# An antibody against Gar1, step by step

An arginine in a loop of the target lies where both chains of the starting antibody meet it. The target is Gar1, a component of the H/ACA RNA-protein complex, from the Asgard archaea; this sequence may represent just one domain.

Target: MERERIKKLGAVEYFTDLGHAIVHDPPKLPKIGSNVVTERMEHIGKIADIFGPVKSPYVSIRIKPQYKETIEVDTTLYVIDRKPPNVRQRKKSYSHKYSKAIKK

Starting antibody Fv: VH: EVKLVESGGDLVKPGGSLKLSCAASGFTFDDYNMSWVRQTPDKRLEWVATITFVLNKKYYPDSVKGRFTISRDNAKNTLYLQIDSLKSEDTAIYFCARDIFFEGMDYWGQGTSVTVSS VL: DIVMTQSPATLSVTPGDRVSLSCRASQTVAKLLHWYQQKSHESPRLLIKFADQLESGIPSRFSGSGSGSDFTLSINSVEPEDVGVYYCQNTRDLPFTFGGGTKLEIK

In silico complex, binder last:
Amino acid sequence: MERERIKKLGAVEYFTDLGHAIVHDPPKLPKIGSNVVTERMEHIGKIADIFGPVKSPYVSIRIKPQYKETIEVDTTLYVIDRKPPNVRQRKKSYSHKYSKAIKK
Amino acid sequence: EVKLVESGGDLVKPGGSLKLSCAASGFTFDDYNMSWVRQTPDKRLEWVATITFVLNKKYYPDSVKGRFTISRDNAKNTLYLQIDSLKSEDTAIYFCARDIFFEGMDYWGQGTSVTVSS
Amino acid sequence: DIVMTQSPATLSVTPGDRVSLSCRASQTVAKLLHWYQQKSHESPRLLIKFADQLESGIPSRFSGSGSGSDFTLSINSVEPEDVGVYYCQNTRDLPFTFGGGTKLEIK
């Protein structure tokens, strides 16, 4: 089952005055709102913005309050996409109970 | 409803081995980190292993590193803990627990008892 | 390893009392500190995550505070069902250590 929706974002280069972490020139552009994790899978925040040159963009990450003291310059960050939402439509299979019905 | 059921605990001699299992249901097992935590007879809790749902990265404290191996089988919704070279200090109740992104272990099983005695 | 030290070891109280349980870390854990309750013959139950975030389904009489190395779990009006052992846990650094627990008793 594929679960590998993890993509390297890059190392934190600096922080903005608002406390966002900035990563420069990621291998692949992330989507705004994507979940950002550390190497050991701590969910530290989300992609807030992408700016700068088209060929060498900067990515802004909004960091959760509880992680602001732990993320530093040179911390490597990753973007993780979850598999499709864990809930497939509510339980839908009832048919096994009556699959035996015989049509004449 | 989330359910975790451990099994495989037993009475064993020092130097022996056990494999513990944790059967999971009521949630998408593949989307969660899973951990083992043990409770020793003095009621202390000790985290002993975590396996992440992305890349199956495995983490252990130094006290069990090299002797314990956590693994998972997502097709069977089952978490495992292989415990080798058992020592008397490994005597404990072993719980499996669910976690996502290390935000706390929100569901725990009932535990399985391991006793190491000569 | 970050050592988590809980005090007191045992706390005997009357229903309705306001109580505070202490957890101290040997190094800063920022807010990466969680509280669990374990009732007799039960598994631990998550009460509070990240020092002060109450878990869904937990009564509002429970609250947490602190950051860095000094943390408090408060129960503003203890009820008989709160009897049990309370543990704090660090998730700032590996290994994810627990405190030794505080046993809460009702008199």

The structures and binding effects here may be plausible, but all are computed and none is measured. Antibody residues carry HC (heavy chain) or LC (light chain), and unprefixed residues, such as that arginine, Arg40, are the target's. Numbering runs sequentially along each chain. Each step is compared with the parent, the best design so far, and its mutations are dropped unless it becomes the new parent.

## Around the rim of the site

HC Leu55 touches Ile6, while LC Arg92 meets Thr70 and hydrogen-bonds to Arg40 through its own backbone. What do HC Leu55→Asp and LC Arg92→Thr do? Predicted affinity is far lower. No reliable binding arrangement emerges, though a carboxylate would plausibly suit greasy Ile6 poorly.

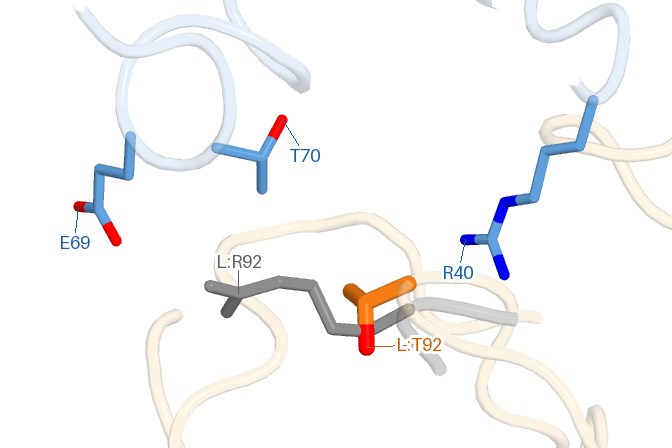
LC Arg92→Thr near Arg40, Glu69 and Thr70, with the old side chain gray, the new one orange and target residues blue. These views use one predicted model apiece and draw its polar contacts as dashes; a bond that most other predictions lack is treated as absent in the text.

HC Phe53 only grazes Ile80. What if HC Phe53→Trp accompanies LC Arg92→His, beside Arg40 and Thr70? The pair is predicted to bind much worse. With no dependable model, crowding by the indole and loss of arginine's reach are both guesses.

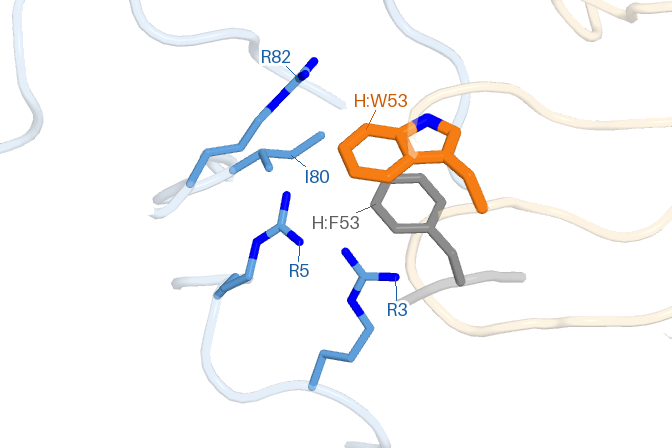
HC Phe53→Trp near Arg3, Arg5, Ile80 and Arg82.

LC Phe50 rests against Gln66, and the backbone of LC Thr91 bonds to Arg40. How do LC Phe50→Ile and LC Thr91→Glu fare? They badly underperform in silico. The placement becomes uncertain, so an acid near Arg40 is no guarantee of a salt bridge.

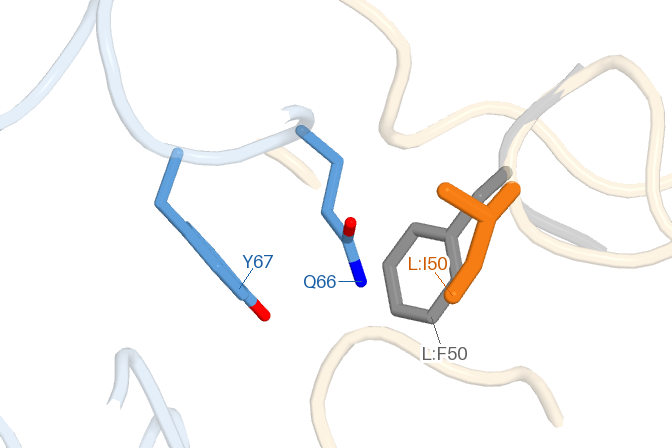
LC Phe50→Ile near Gln66 and Tyr67.

HC Tyr59 lies against Arg40, and LC Ala30 against Glu69. What follows from HC Tyr59→His with LC Ala30→Ile? The modelled interface deteriorates sharply, leaving no trustworthy contacts. A smaller ring may cover arginine less well, or isoleucine may crowd Glu69.

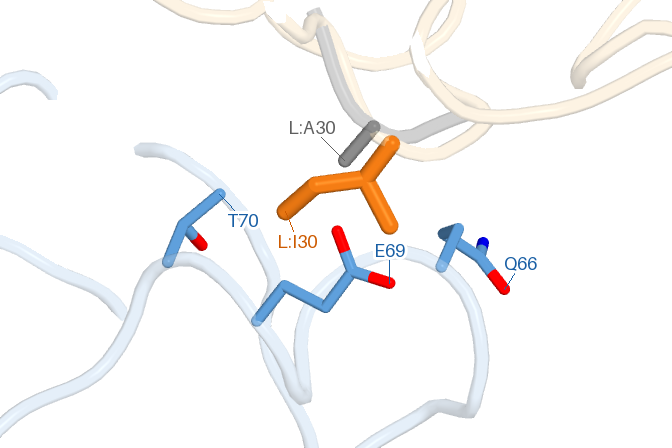
LC Ala30→Ile near Gln66, Glu69 and Thr70.

## Beside Arg40

HC Phe102 also leans on Arg40. What does HC Phe102→Trp do alone? It is predicted to be tolerated, with no clear gain, so the parent stays. Tryptophan bonds to the Arg40 backbone and touches Glu42, and HC Ile100 reaches Pro85. But the antibody shifts, and HC Tyr59 and LC Thr91 lose Arg40, perhaps cancelling the benefit.

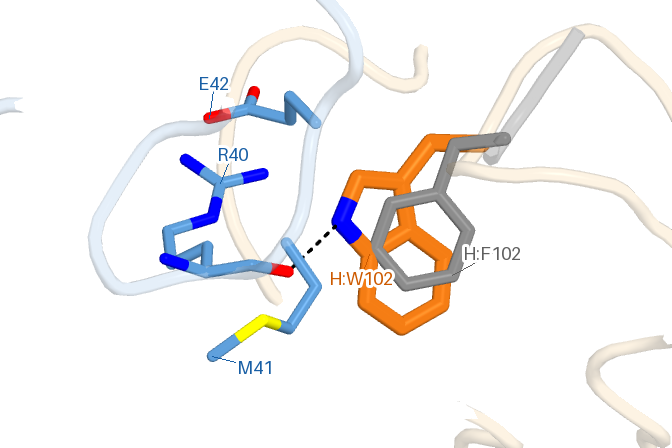
HC Phe102→Trp near Arg40, Met41 and Glu42.

And LC Thr91→Asn, at the residue whose backbone bonds to Arg40? This variant is predicted to bind better and becomes the parent. Asparagine merely brushes Arg40 and Glu42, so its own contacts do not explain the gain. The antibody resettles with HC Phe102 against Met41, suggesting an indirect effect.

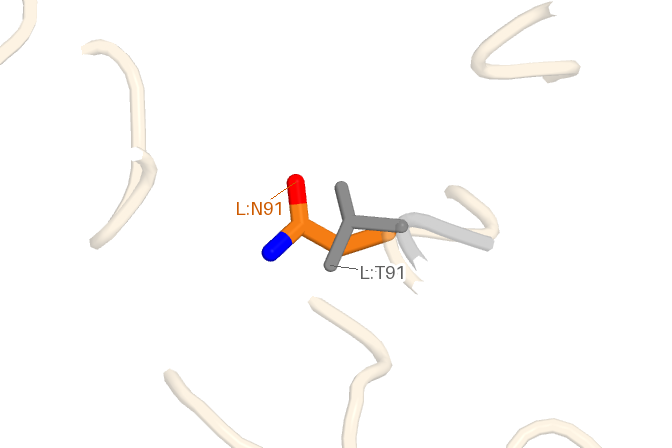
LC Thr91→Asn, with no target residue near enough to show.

## The Met41 patch and the Gln66 helix

HC Val54 touches Ile6 and Met41, while HC Phe101 nestles among Val37, Met41, His43 and Ile80. What about HC Val54→Phe with HC Phe101→Glu? The pair is predicted to be severely damaging, and no convincing complex forms. Burying a charge in this largely nonpolar patch is probably costly, though the added ring could also clash.

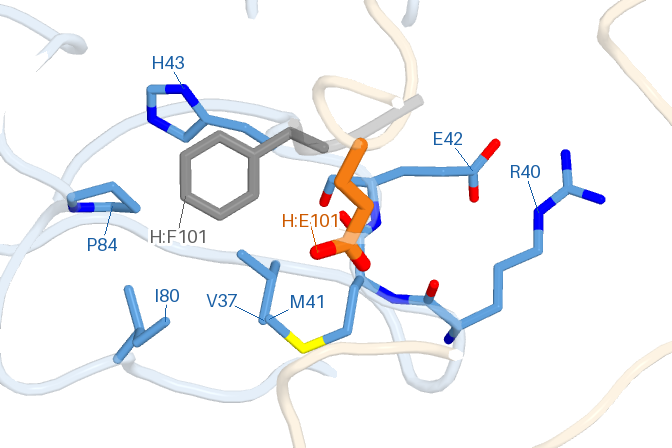
HC Phe101→Glu near Val37, Met41, His43 and Ile80.

LC Leu32 sits against Gln66 and Tyr67 in a target helix. What happens with LC Leu32→Pro? Predicted affinity is much lower, and the antibody cannot be placed reliably. Proline lacks leucine's reach and a backbone NH, so it may both uncover the helix and distort CDR-L1.

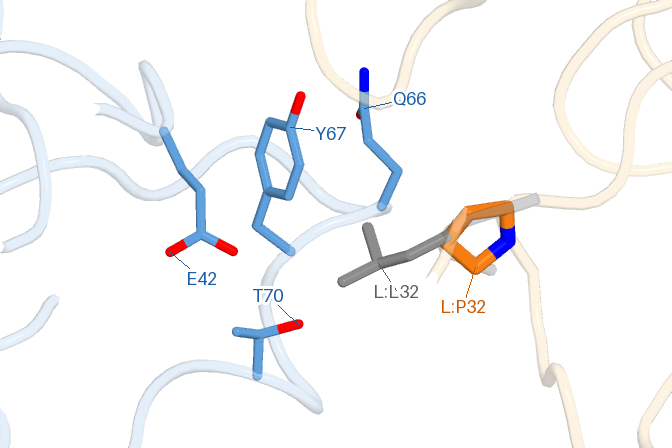
LC Leu32→Pro near Glu42, Gln66, Tyr67 and Thr70.

HC Val54 still meets Ile6 and Met41, and HC Phe102 now spans Arg40, Met41 and Glu42. How does HC Val54→Ile combine with HC Phe102→Trp? The modelled interface improves, and both mutations enter the parent. Isoleucine additionally reaches Arg5 and Ile80, tryptophan bonds to the Arg40 backbone, and HC Asp31 and HC Phe53 gain Arg82. The extra carbon may fill spare room, but credit cannot be divided, since tryptophan was neutral only in a different parent.

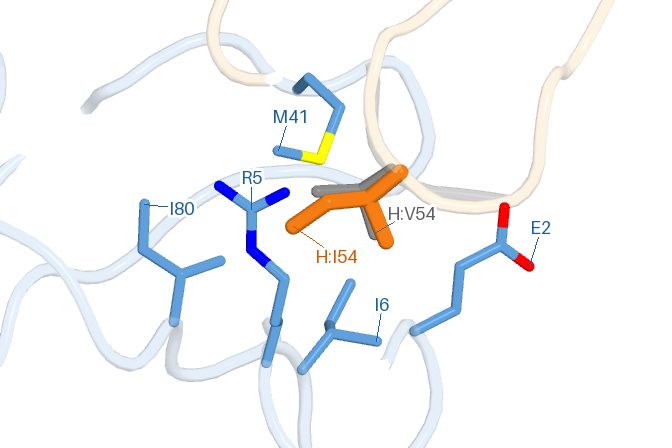
HC Val54→Ile near Arg5, Ile6, Met41 and Ile80.

HC Phe53 now contacts Arg5, Met41 and Arg82, and LC Lys31 touches Gln66. Where do HC Phe53→Met and LC Lys31→Pro lead? This design is predicted to bind far worse. Without a credible structure, the lost ring and the constrained backbone both remain suspects.

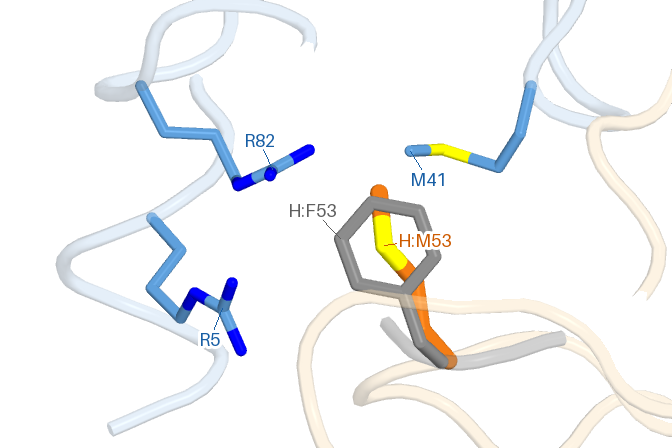
HC Phe53→Met near Arg5, Met41 and Arg82.

What if that same ring undergoes HC Phe53→Val, while LC Leu32→Met changes the contact with Gln66 and Tyr67? The variant underperforms heavily in silico and has no well-defined placement. Both positions stay hydrophobic, so shape presumably matters at one or both.

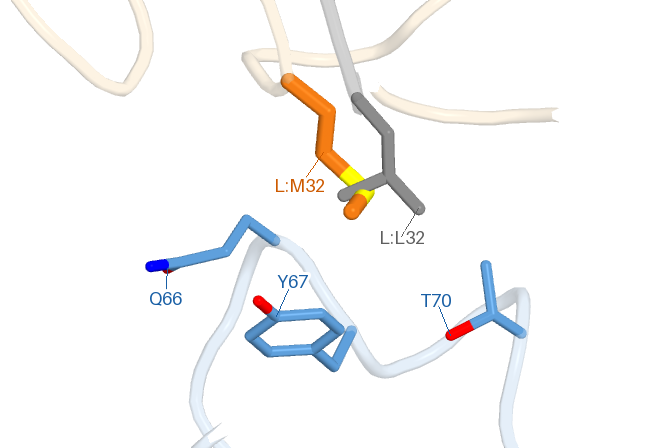
LC Leu32→Met near Gln66, Tyr67 and Thr70.

HC Trp102 bonds to the Arg40 backbone and touches Glu42, and LC Phe96 also flanks Arg40. What comes of HC Trp102→Phe with LC Phe96→Leu? Predicted affinity is lower. Phenylalanine keeps Arg40 and Glu42 but cannot donate the hydrogen bond, leucine hardly reaches Arg40, and the Arg82 contacts disappear. A looser enclosure of Arg40 is a likely cause.

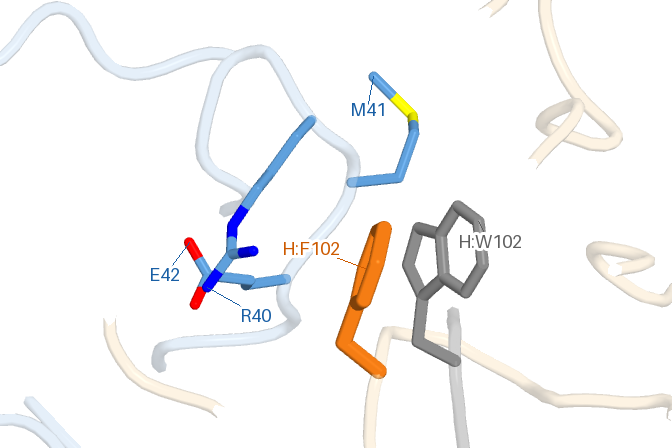
HC Trp102→Phe near Arg40, Met41 and Glu42.

## CDR-H3 and its neighbouring loops

HC Ile100 touches Pro85, whereas HC Met105 has no lasting target contact. What is the effect of HC Ile100→Tyr with HC Met105→Glu? The pair is predicted to be advantageous, and both are carried forward. Tyrosine lies along Lys83 through Asn86 and bonds to the Pro84 backbone. HC Tyr32 gains bonds to the Pro85 and Val87 backbones, while HC Asp31 and HC Phe53 give up their packing against Arg82. Aromatic rings suit proline surfaces, which may explain the gain, although glutamate, still without steady contact, could act indirectly.

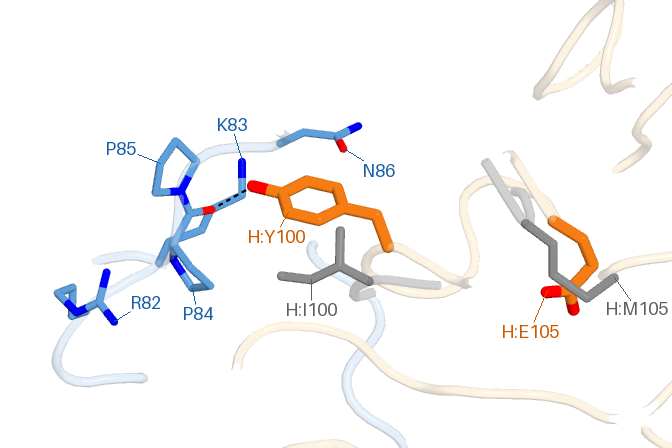
HC Ile100→Tyr and HC Met105→Glu, with Arg82, Lys83, Pro84, Pro85 and Asn86.

HC Tyr59 still covers Arg40, and LC Arg92 meets both Arg40 and Thr70. How do HC Tyr59→Arg and LC Arg92→Lys compare? They are predicted to bind much worse. HC Arg59 finds no stable partner, perhaps repelled by Arg40. LC Lys92 keeps the backbone bond but loses Thr70. LC Asn91 gains a bond to Arg40, yet HC Tyr32 releases Pro85 and Val87.

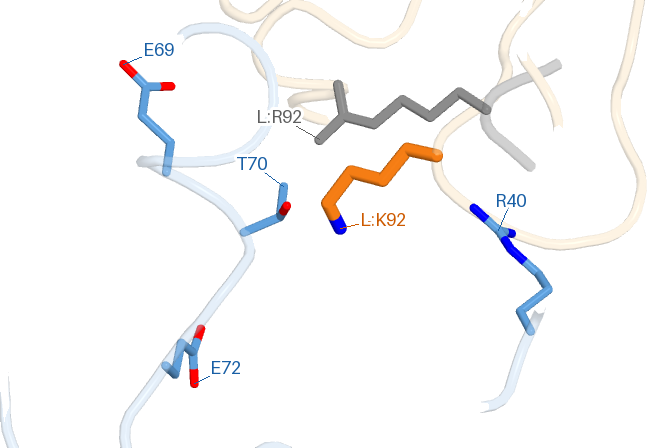
LC Arg92→Lys near Arg40, Glu69, Thr70 and Glu72.

HC Phe53 lies among Arg5, Met41 and Pro84, and HC Leu55 remains against Ile6. What do HC Phe53→Pro and HC Leu55→Tyr bring? The modelled interface deteriorates greatly. Tyrosine keeps Ile6, but proline makes no steady contact, HC Thr52 loses Met41 and HC Tyr59 loses Arg40. This suggests that CDR-H2 as a whole sits less well.

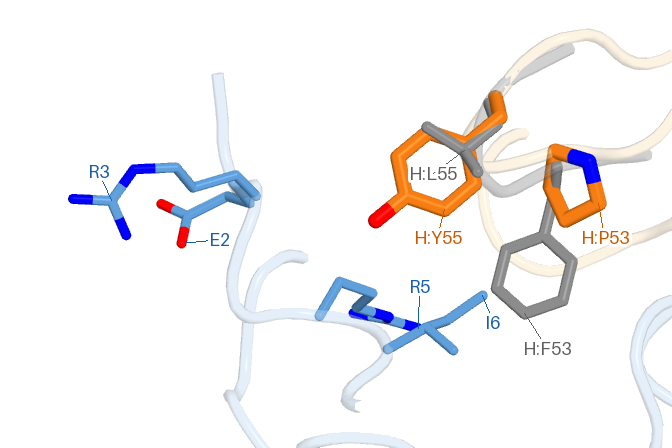
HC Phe53→Pro and HC Leu55→Tyr, with Glu2, Arg3, Arg5 and Ile6.

HC Trp102 spans Arg40 through Glu42, bonding to the Arg40 backbone, and LC Leu32 covers Gln66, Tyr67 and Thr70. What results from HC Trp102→Gln with LC Leu32→Thr? Predicted affinity is far lower. Glutamine retains only Glu42, and threonine just skims Gln66 and Thr70. Other HC residues pick up Glu39 and Arg40, but contacts with Pro84, Pro85 and Val87 are lost. The smaller polar side chains probably bury too little surface.

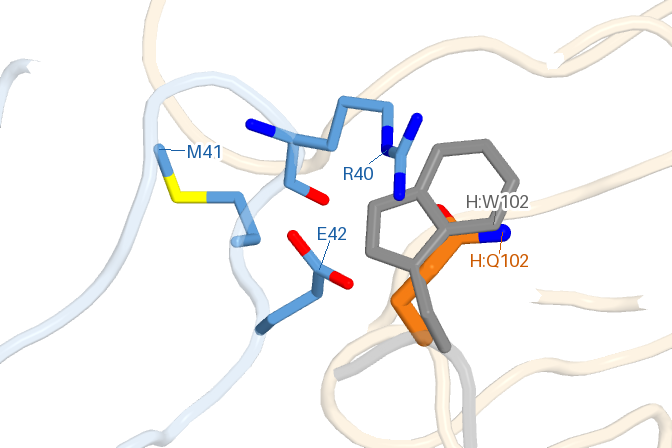
HC Trp102→Gln near Arg40, Met41 and Glu42.

HC Tyr100 runs along Lys83 through Asn86, and LC Lys31 touches Gln66. How does the antibody respond to HC Tyr100→Pro with LC Lys31→Leu? The pair is predicted to be highly damaging. Leucine keeps Gln66, but proline has no lasting contact, and bonds from HC Arg98 to Asn86 and Val87, and from HC Tyr32 to Val87, vanish. A weakened hold on that target loop is the likeliest reason.

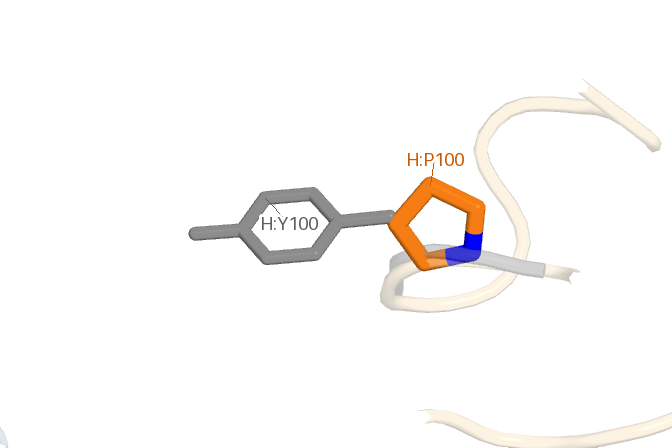
HC Tyr100→Pro, with no target residue near enough to show.

## The overall best

The best design carries LC Thr91→Asn, HC Val54→Ile, HC Ile100→Tyr, HC Phe102→Trp and HC Met105→Glu. It far outperforms the starting antibody in silico.

Final antibody Fv: VH: EVKLVESGGDLVKPGGSLKLSCAASGFTFDDYNMSWVRQTPDKRLEWVATITFILNKKYYPDSVKGRFTISRDNAKNTLYLQIDSLKSEDTAIYFCARDYFWEGEDYWGQGTSVTVSS VL: DIVMTQSPATLSVTPGDRVSLSCRASQTVAKLLHWYQQKSHESPRLLIKFADQLESGIPSRFSGSGSGSDFTLSINSVEPEDVGVYYCQNNRDLPFTFGGGTKLEIK

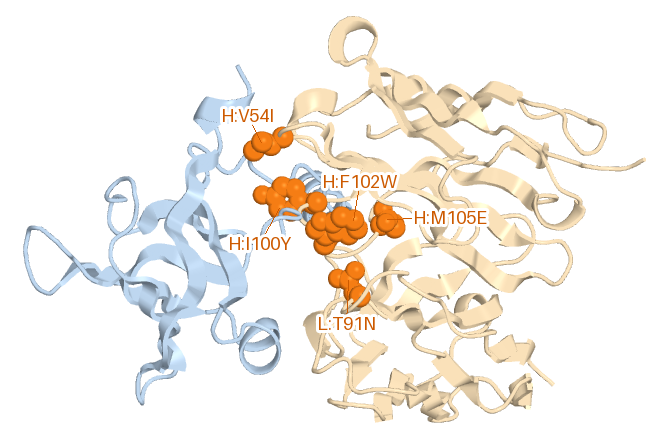
The final complex, with the target pale blue, the antibody pale orange and the mutated side chains as orange spheres.

## What Gar1 asks of a binder

The predictions favor aromatic rings around Arg40, supplied by HC Tyr59, HC Trp102 and LC Phe96, together with a backbone bond from LC Arg92 and asparagine at LC position 91. Around Ile6, Met41 and Ile80 they favor well-fitted hydrophobic side chains: HC Phe53, HC Ile54, HC Leu55 and HC Phe101.

The loop from Lys83 to Val87 appears to suit the ring of HC Tyr100 and hydrogen bonds to its backbone, while the Gln66 helix suits LC Leu32 and LC Phe50. In the final model, salt bridges join HC Lys57 to Glu39, HC Glu103 to Lys64, HC Asp31 to Arg82 and LC Glu55 to Arg88, though no step tests them.

The predictions argue against prolines in the contacting loops, acids facing the nonpolar patch, and smaller or charged replacements for the rings around Arg40. Most of these warnings come from paired mutations; only proline at LC position 32 is predicted to be damaging on its own.